Tuning a minibinder against an Arenimonas SPOR domain-containing protein

The target is a SPOR domain-containing protein from Arenimonas: MSRKLIALSALLAVAVSACGKKEEENTEAAAPAVVAVPTTDDSNAWKQYLGSVAAKPEYQEVVTDRTIPYFLPSNSKTPDNLANTEESSPYSRQMEVVQPAIQRTVTKGNLLVFGSPDSKTMADFIVEAFDGAVPTALKGSHVLFIGKSEDAERVKAVVEAAGGGFLFEEVQ

The starting minibinder is: NPDDYDLSNREEFERFVRDIVKEWSKGSPARGFWLIRRYLKNWYEDGKITEAQYEANKEYRRRVQREYYRRLREEEQ

In silico complex, binder last:
Amino acid sequence: MSRKLIALSALLAVAVSACGKKEEENTEAAAPAVVAVPTTDDSNAWKQYLGSVAAKPEYQEVVTDRTIPYFLPSNSKTPDNLANTEESSPYSRQMEVVQPAIQRTVTKGNLLVFGSPDSKTMADFIVEAFDGAVPTALKGSHVLFIGKSEDAERVKAVVEAAGGGFLFEEVQ
Amino acid sequence: NPDDYDLSNREEFERFVRDIVKEWSKGSPARGFWLIRRYLKNWYEDGKITEAQYEANKEYRRRVQREYYRRLREEEQ
């Protein structure tokens, strides 16, 4: 019961699977194996991968409230239904969720996890969501960017300018 | 209608921004601000505004967005 430091709020990280470990100290070292990087753009596989990376102890140690994943599929700016406009795209719908959270400074204690098969678009999305954010918007929060190293610096820049901690996991 | 505005004219751009914010303020302000950014980018890439106009209009949109969210934060206090 009390052994699960983050299990409740991190249902997504419940697979932390710290359960079933032997000694408490060793269970931290035996944190669940990271799911392999998907070889396709399958959204469920990517969400599972992102969750397994975020569950790593070094990332979870910064969380005082929630771990919140923000996923973009490949071709996220292509509409997925009727209107055939970017207004109906996965990118636009995710922006509708993320931008207010950043701009209204309601992220304290959270680890915001961003990942996509399309690292460039994910980084561009983050830069857009942070545009104009106050320097304290992410005070007490962290961003984990899971993507290619060539995209990490511009994400780091906007996160730190908003007062947040920046964490990076490179996708091979 | 976005096509009814001349985004190379500063007063018309400011009116465009205000109209979008008014239209989207209760529903999806993030979409409103994203639409403004997208139309600006399209006009710049199409050569309809100079780089100086593009940068100035981007800064105005950012200021409006910061003020919008500042007000929301104060109301939630």

All structures and binding effects here come from computation, not from measurement.

What do R37Y and the helix 3 mutations R62Q, L72Q and R73N do together? Prediction: they make a far better predicted binder, which becomes the parent. Asn73 packs against and hydrogen-bonds to target Arg104, where Arg73 bonded to the Gln103 backbone. Gln62 trades a salt bridge to target Asp131 for a hydrogen bond and reaches Gly132. Tyr37 gives up a salt bridge to target Glu128 but packs there, while residue 72 still only grazes Arg104. Removing positive charge near Arg104 may help, though no mutation is isolated.

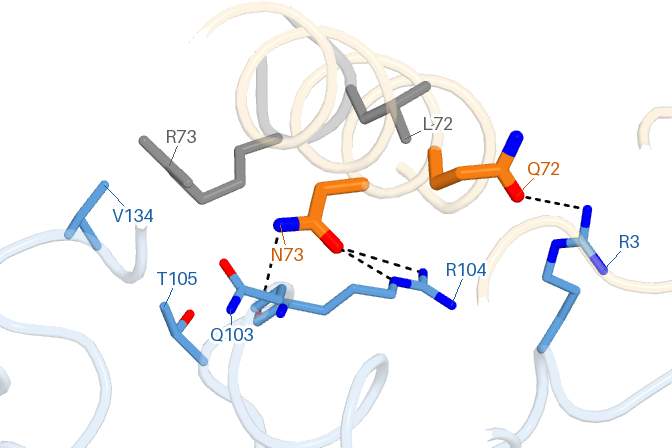
R73N and L72Q near target Gln103 and Arg104, with old side chains gray, new ones orange and target residues blue. Here and below, any dashes link polar atoms that lie close in one sampled model; some don't hold up in repeat predictions, and the text doesn't count them.

What about S28D, in a loop, with E76Q in helix 3? Prediction: the pair is expected to hurt badly. No reliable pose emerges. The parent's Ser28 hydrogen-bonds to target Glu96, which could repel an aspartate, and glutamine cannot keep Glu76's salt bridge to target Arg104.

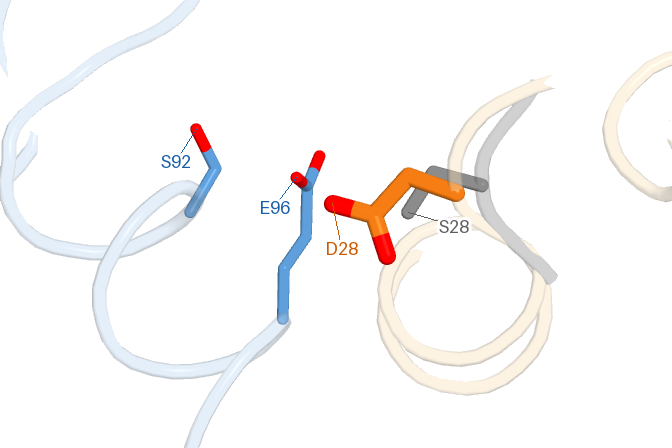
S28D overlaid on the parent's pose, near target Ser92 and Glu96.

How do W34K and Y39F fare in helix 2? Prediction: this is a much poorer predicted binder. Its placement is uncertain. In the parent, Trp34 rests on target Ser92 and Met95, while Tyr39 packs on Leu82 and bonds to the Ala83 backbone. Burying a lysine or losing the tyrosine hydroxyl could each be costly.

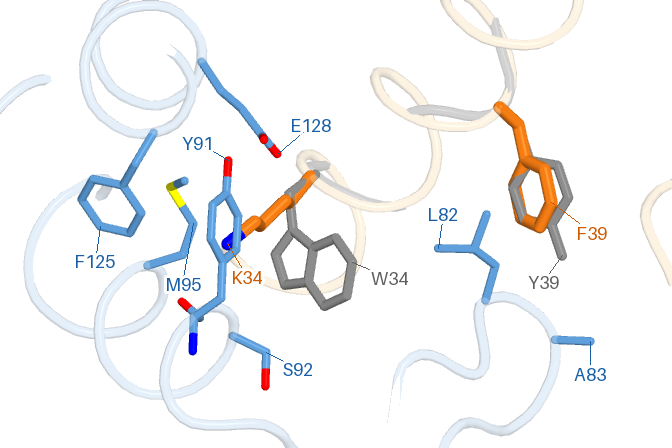
W34K and Y39F overlaid on the parent's pose, near target Leu82, Ala83, Ser92 and Met95.

What does A30T do in helix 2? Prediction: it is expected to hurt. Both side chains pack against target Glu96, Gln99 and Pro100, but the hydrogen bond to Gln99 passes from binder Tyr69 to Gln65. The branched threonine may crowd a spot that suits alanine.

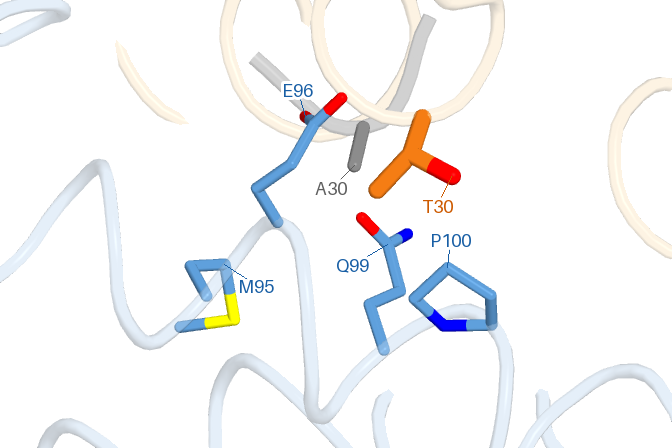
A30T beside target Met95, Glu96, Gln99 and Pro100.

What happens with L35M, R38F, R61Y and Q65N? Prediction: the result is a far poorer predicted binder. It has no dependable pose. The parent's Leu35 packs on target Leu82, Arg38 and Arg61 form salt bridges to Asp80 and Asp131, and Gln65 bonds to Gln103 and the Asp131 backbone. Neutral rings cannot replace those charge pairs, which may be part of the cost.

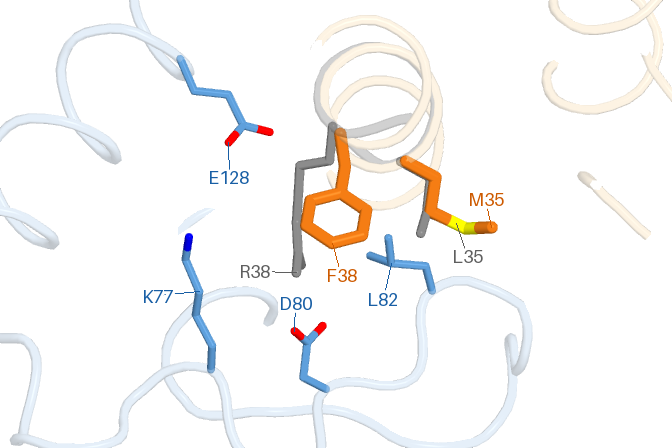
R38F and L35M overlaid on the parent's pose, near target Lys77, Asp80 and Leu82.

How about four arginines, through E14R, Y37R, Q62R and N73R? Prediction: these are expected to hurt greatly. The pose becomes uncertain. Glu14, in helix 1, has no lasting target contact, and the other mutations restore starting residues. Giving up the hydrogen bonds from Gln62 to target Asp131 and from Asn73 to Arg104 may contribute.

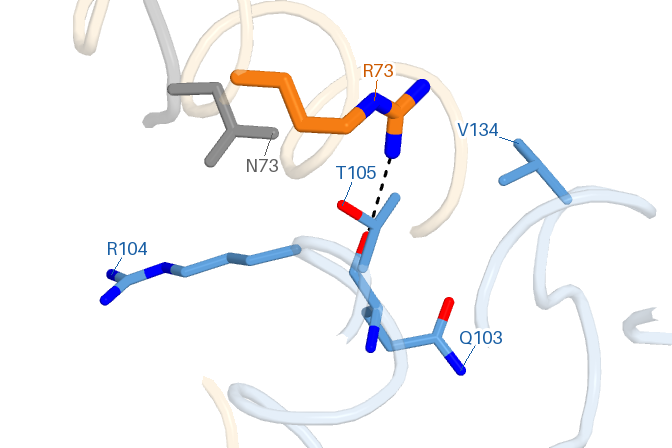
N73R near target Gln103, Arg104, Thr105 and Val134.

What if Y37R comes with W43A instead? Prediction: this makes a better predicted binder and the new parent. Where Tyr37 packed on target Glu128 and Asp131, Arg37 forms a salt bridge to Glu128 and a hydrogen bond to Gln99. Residue 43, also in helix 2, has no steady contact either way. Charge pairing is a plausible cause, but W43A could act indirectly.

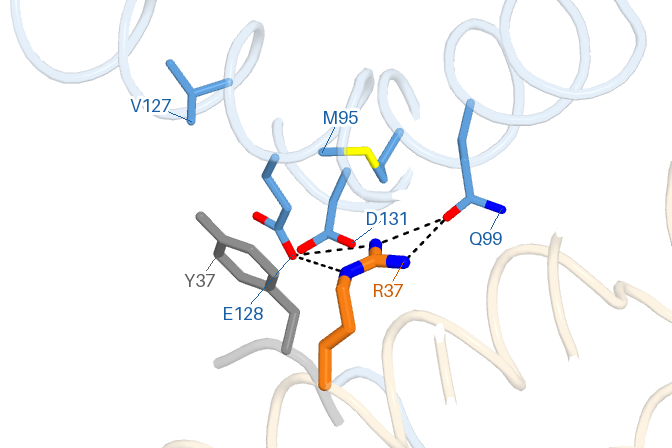
Y37R among target Gln99, Glu128 and Asp131.

Does G27I in helix 1 matter? Prediction: predicted binding is essentially unchanged, and the parent stays. Neither residue makes lasting contact with the target, so the added bulk seems to have little to act on.

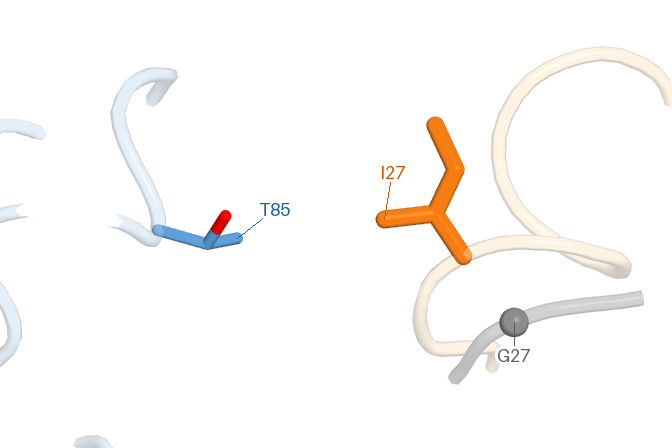
G27I near target Thr85.

What does Q62L do in helix 3? Prediction: it is expected to hurt a great deal. Leucine still packs on target Asp131 but loses glutamine's hydrogen bond to it and the contact with Gly132. Binder Trp24, Arg37 and Arg66 also lose contacts. An acidic partner probably favors an amide over a hydrocarbon here.

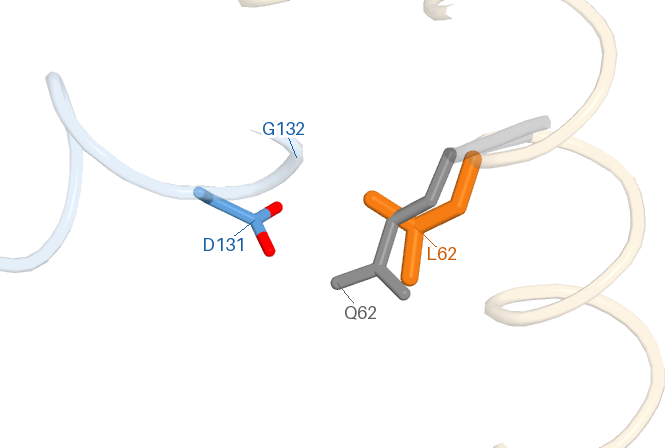
Q62L beside target Asp131 and Gly132.

And R37P in helix 2? Prediction: the variant is a much poorer predicted binder. It cannot be placed with confidence. Proline can supply neither arginine's salt bridge to target Glu128 nor its hydrogen bond to Gln99, and it may also distort the helix.

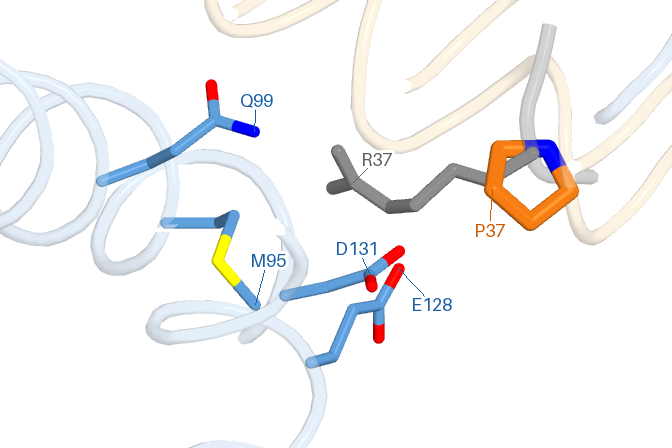
R37P near target Gln99, Glu128 and Asp131.

What comes of R31V, L35V, Q65N and N73V? Prediction: together they are expected to hurt severely. No trustworthy pose is found. Valines cannot reproduce Arg31's salt bridge to target Glu96 or Asn73's bond to the Arg104 backbone. Asn65 may fall short of Gln65's partners, target Gln103 and Asp131, while Leu35 only brushes Leu82. The blame cannot be divided.

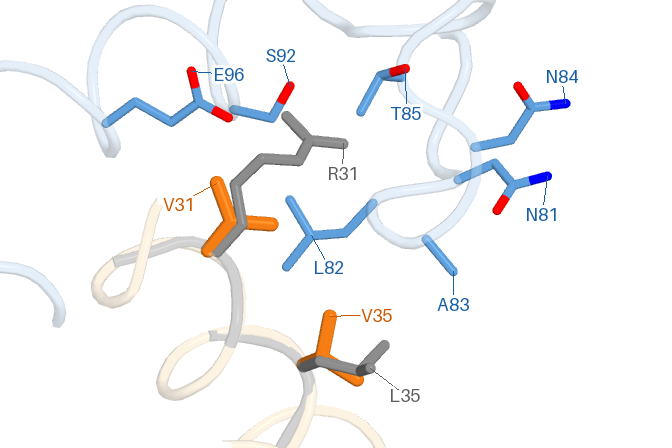
R31V and L35V overlaid on the parent's pose, near target Leu82 and Glu96.

How do L35R in helix 2 and Y69V in helix 3 compare? Prediction: they give a far poorer predicted binder. The binding position is unresolved. The parent's Tyr69 lies across target Pro100, Gln103 and Arg104 and bonds to Gln99, a span valine is unlikely to cover. Arg35 would also bring charge near nonpolar target Leu82.

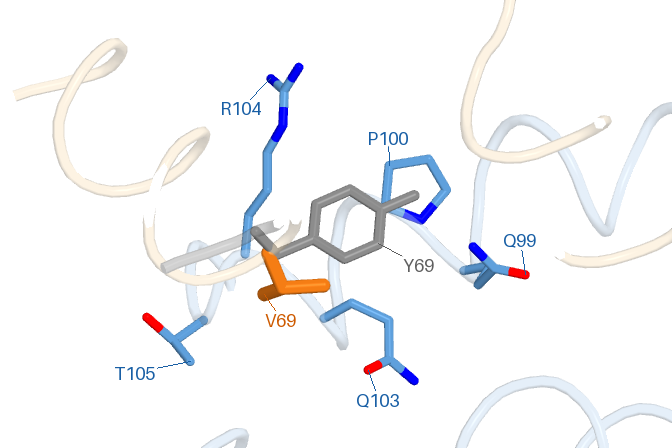
Y69V overlaid on the parent's pose, near target Gln99, Pro100, Gln103 and Arg104.

What is the effect of K58G in helix 3? Prediction: it is expected to hurt considerably. Lys58 only skims target Asp131, so losing that contact explains little. Yet binder Arg37 and Asn73 lose hydrogen bonds to target Gln99 and the Arg104 backbone. Glycine may loosen the helix, or the positive charge may matter at a distance.

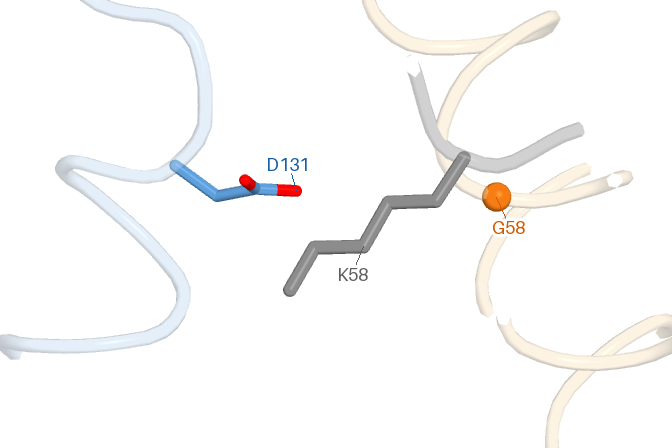
K58G near target Asp131.

What about R31S and F33H in helix 2? Prediction: a poorer predicted binder results. Ser31 hydrogen-bonds to target Glu96 but lacks arginine's salt bridge, and residue 33 remains in marginal contact with Gln99. Binder Arg38 also loses its salt bridge to target Asp80, and Trp24 and Trp34 lose packing. The missing charge pairs are a likely cause.

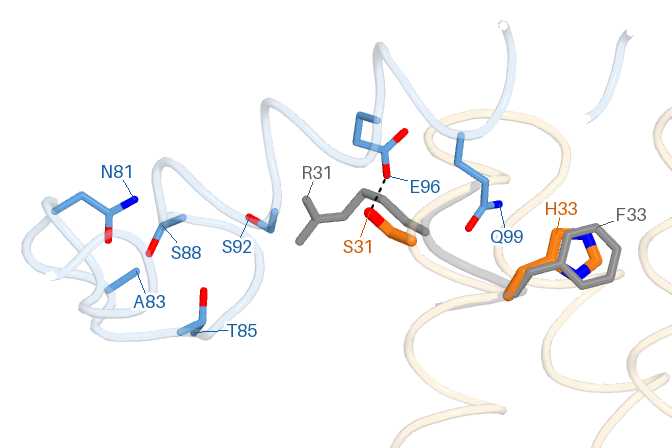
R31S and F33H near target Ser92, Glu96 and Gln99.

What does W34S do in helix 2? Prediction: it is expected to help, and the variant becomes the parent. Trp34 packed on target Leu82 and Ser92, whereas serine keeps Leu82 and hydrogen-bonds to Glu128. Binder Trp24 gains contact with target Ala83 and Ser28 bonds to Glu96, although Ala30 leaves Pro100 and Arg37 loses its bond to Gln99. A small polar residue may let the surfaces settle together.

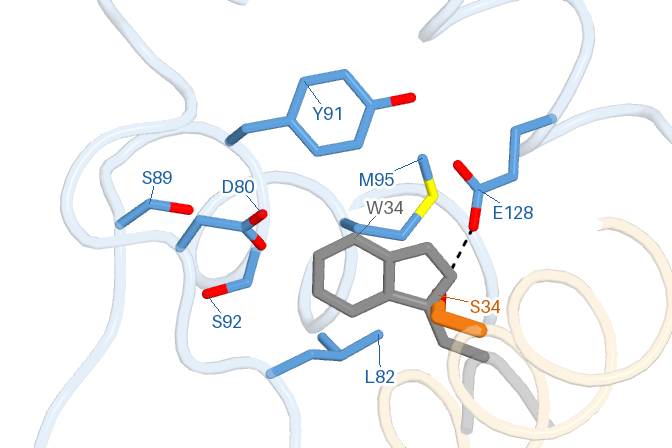
W34S among target Leu82, Ser92 and Glu128.

What does Q65N do alone in helix 3? Prediction: it yields a poorer predicted binder. Gln65 bonds to the target's Asp131 backbone, while Asn65 merely brushes Gln99 and Gln103. Binder Gln72 also loses contact with target Arg104. The same amide, one carbon shorter, apparently cannot reach.

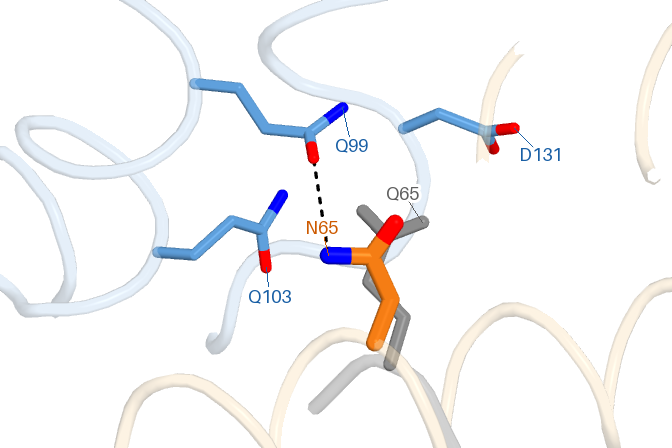
Q65N near target Gln99, Gln103 and Asp131.

What follows from L35W, R37Y, R38H and Y69T? Prediction: the set is expected to hurt heavily. Trp35 loses leucine's packing on target Leu82 and Ala83. Tyr37 drops the salt bridges to Glu128 and Asp131, and His38 exchanges the Asp80 salt bridge for a hydrogen bond to Glu128. Thr69 keeps only Gln103 from tyrosine's broad footprint. A new salt bridge from binder Lys58 to target Asp131 evidently does not compensate.

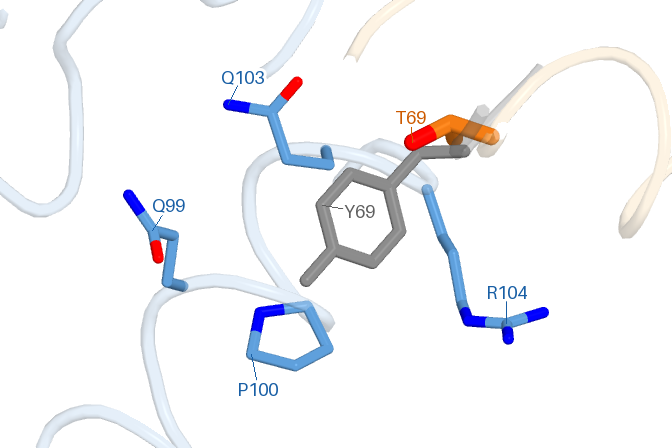
Y69T near target Gln99, Pro100, Gln103 and Arg104.

The best design, a far better predicted binder than the start, carries W34S, W43A, R62Q, L72Q and R73N: NPDDYDLSNREEFERFVRDIVKEWSKGSPARGFSLIRRYLKNAYEDGKITEAQYEANKEYRQRVQREYYRRQNEEEQ

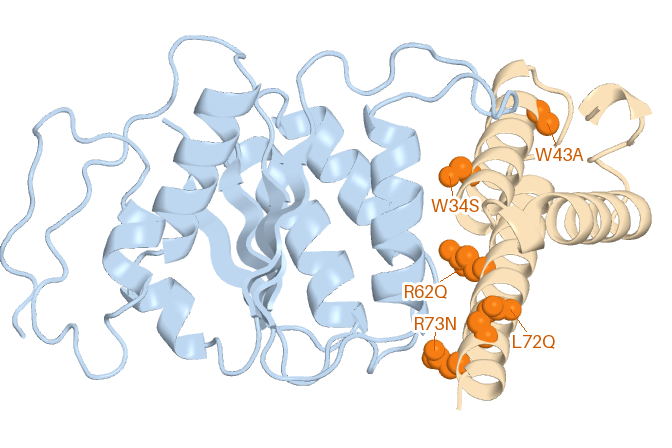
The final complex, with the target pale blue, the binder pale orange and side chains that differ from the start as orange spheres.

The predictions favor a binder that meets this target's acidic residues with arginines: Arg31 for Glu96, Arg37 for Glu128 and Asp131, Arg38 for Asp80, and Arg61 for Asp131. Neutral amides suit other spots, with Gln62 bonding to target Asp131, Gln65 reaching its backbone, and Asn73 meeting target Arg104 alongside binder Glu76. The binder's Tyr69 provides a broad ring over target Gln99, Pro100, Gln103 and Arg104, and Leu35 a modest nonpolar contact with Leu82 and Ala83. Small side chains fit binder positions 28, 30 and 34.

The clearest things to avoid, from single mutations, are threonine at 30, proline at 37, glycine at 58, leucine at 62 and asparagine at 65. Removing the interface arginines, shrinking Tyr69 or placing an acid at 28 also looks unfavorable, though that evidence comes mostly from combined mutations.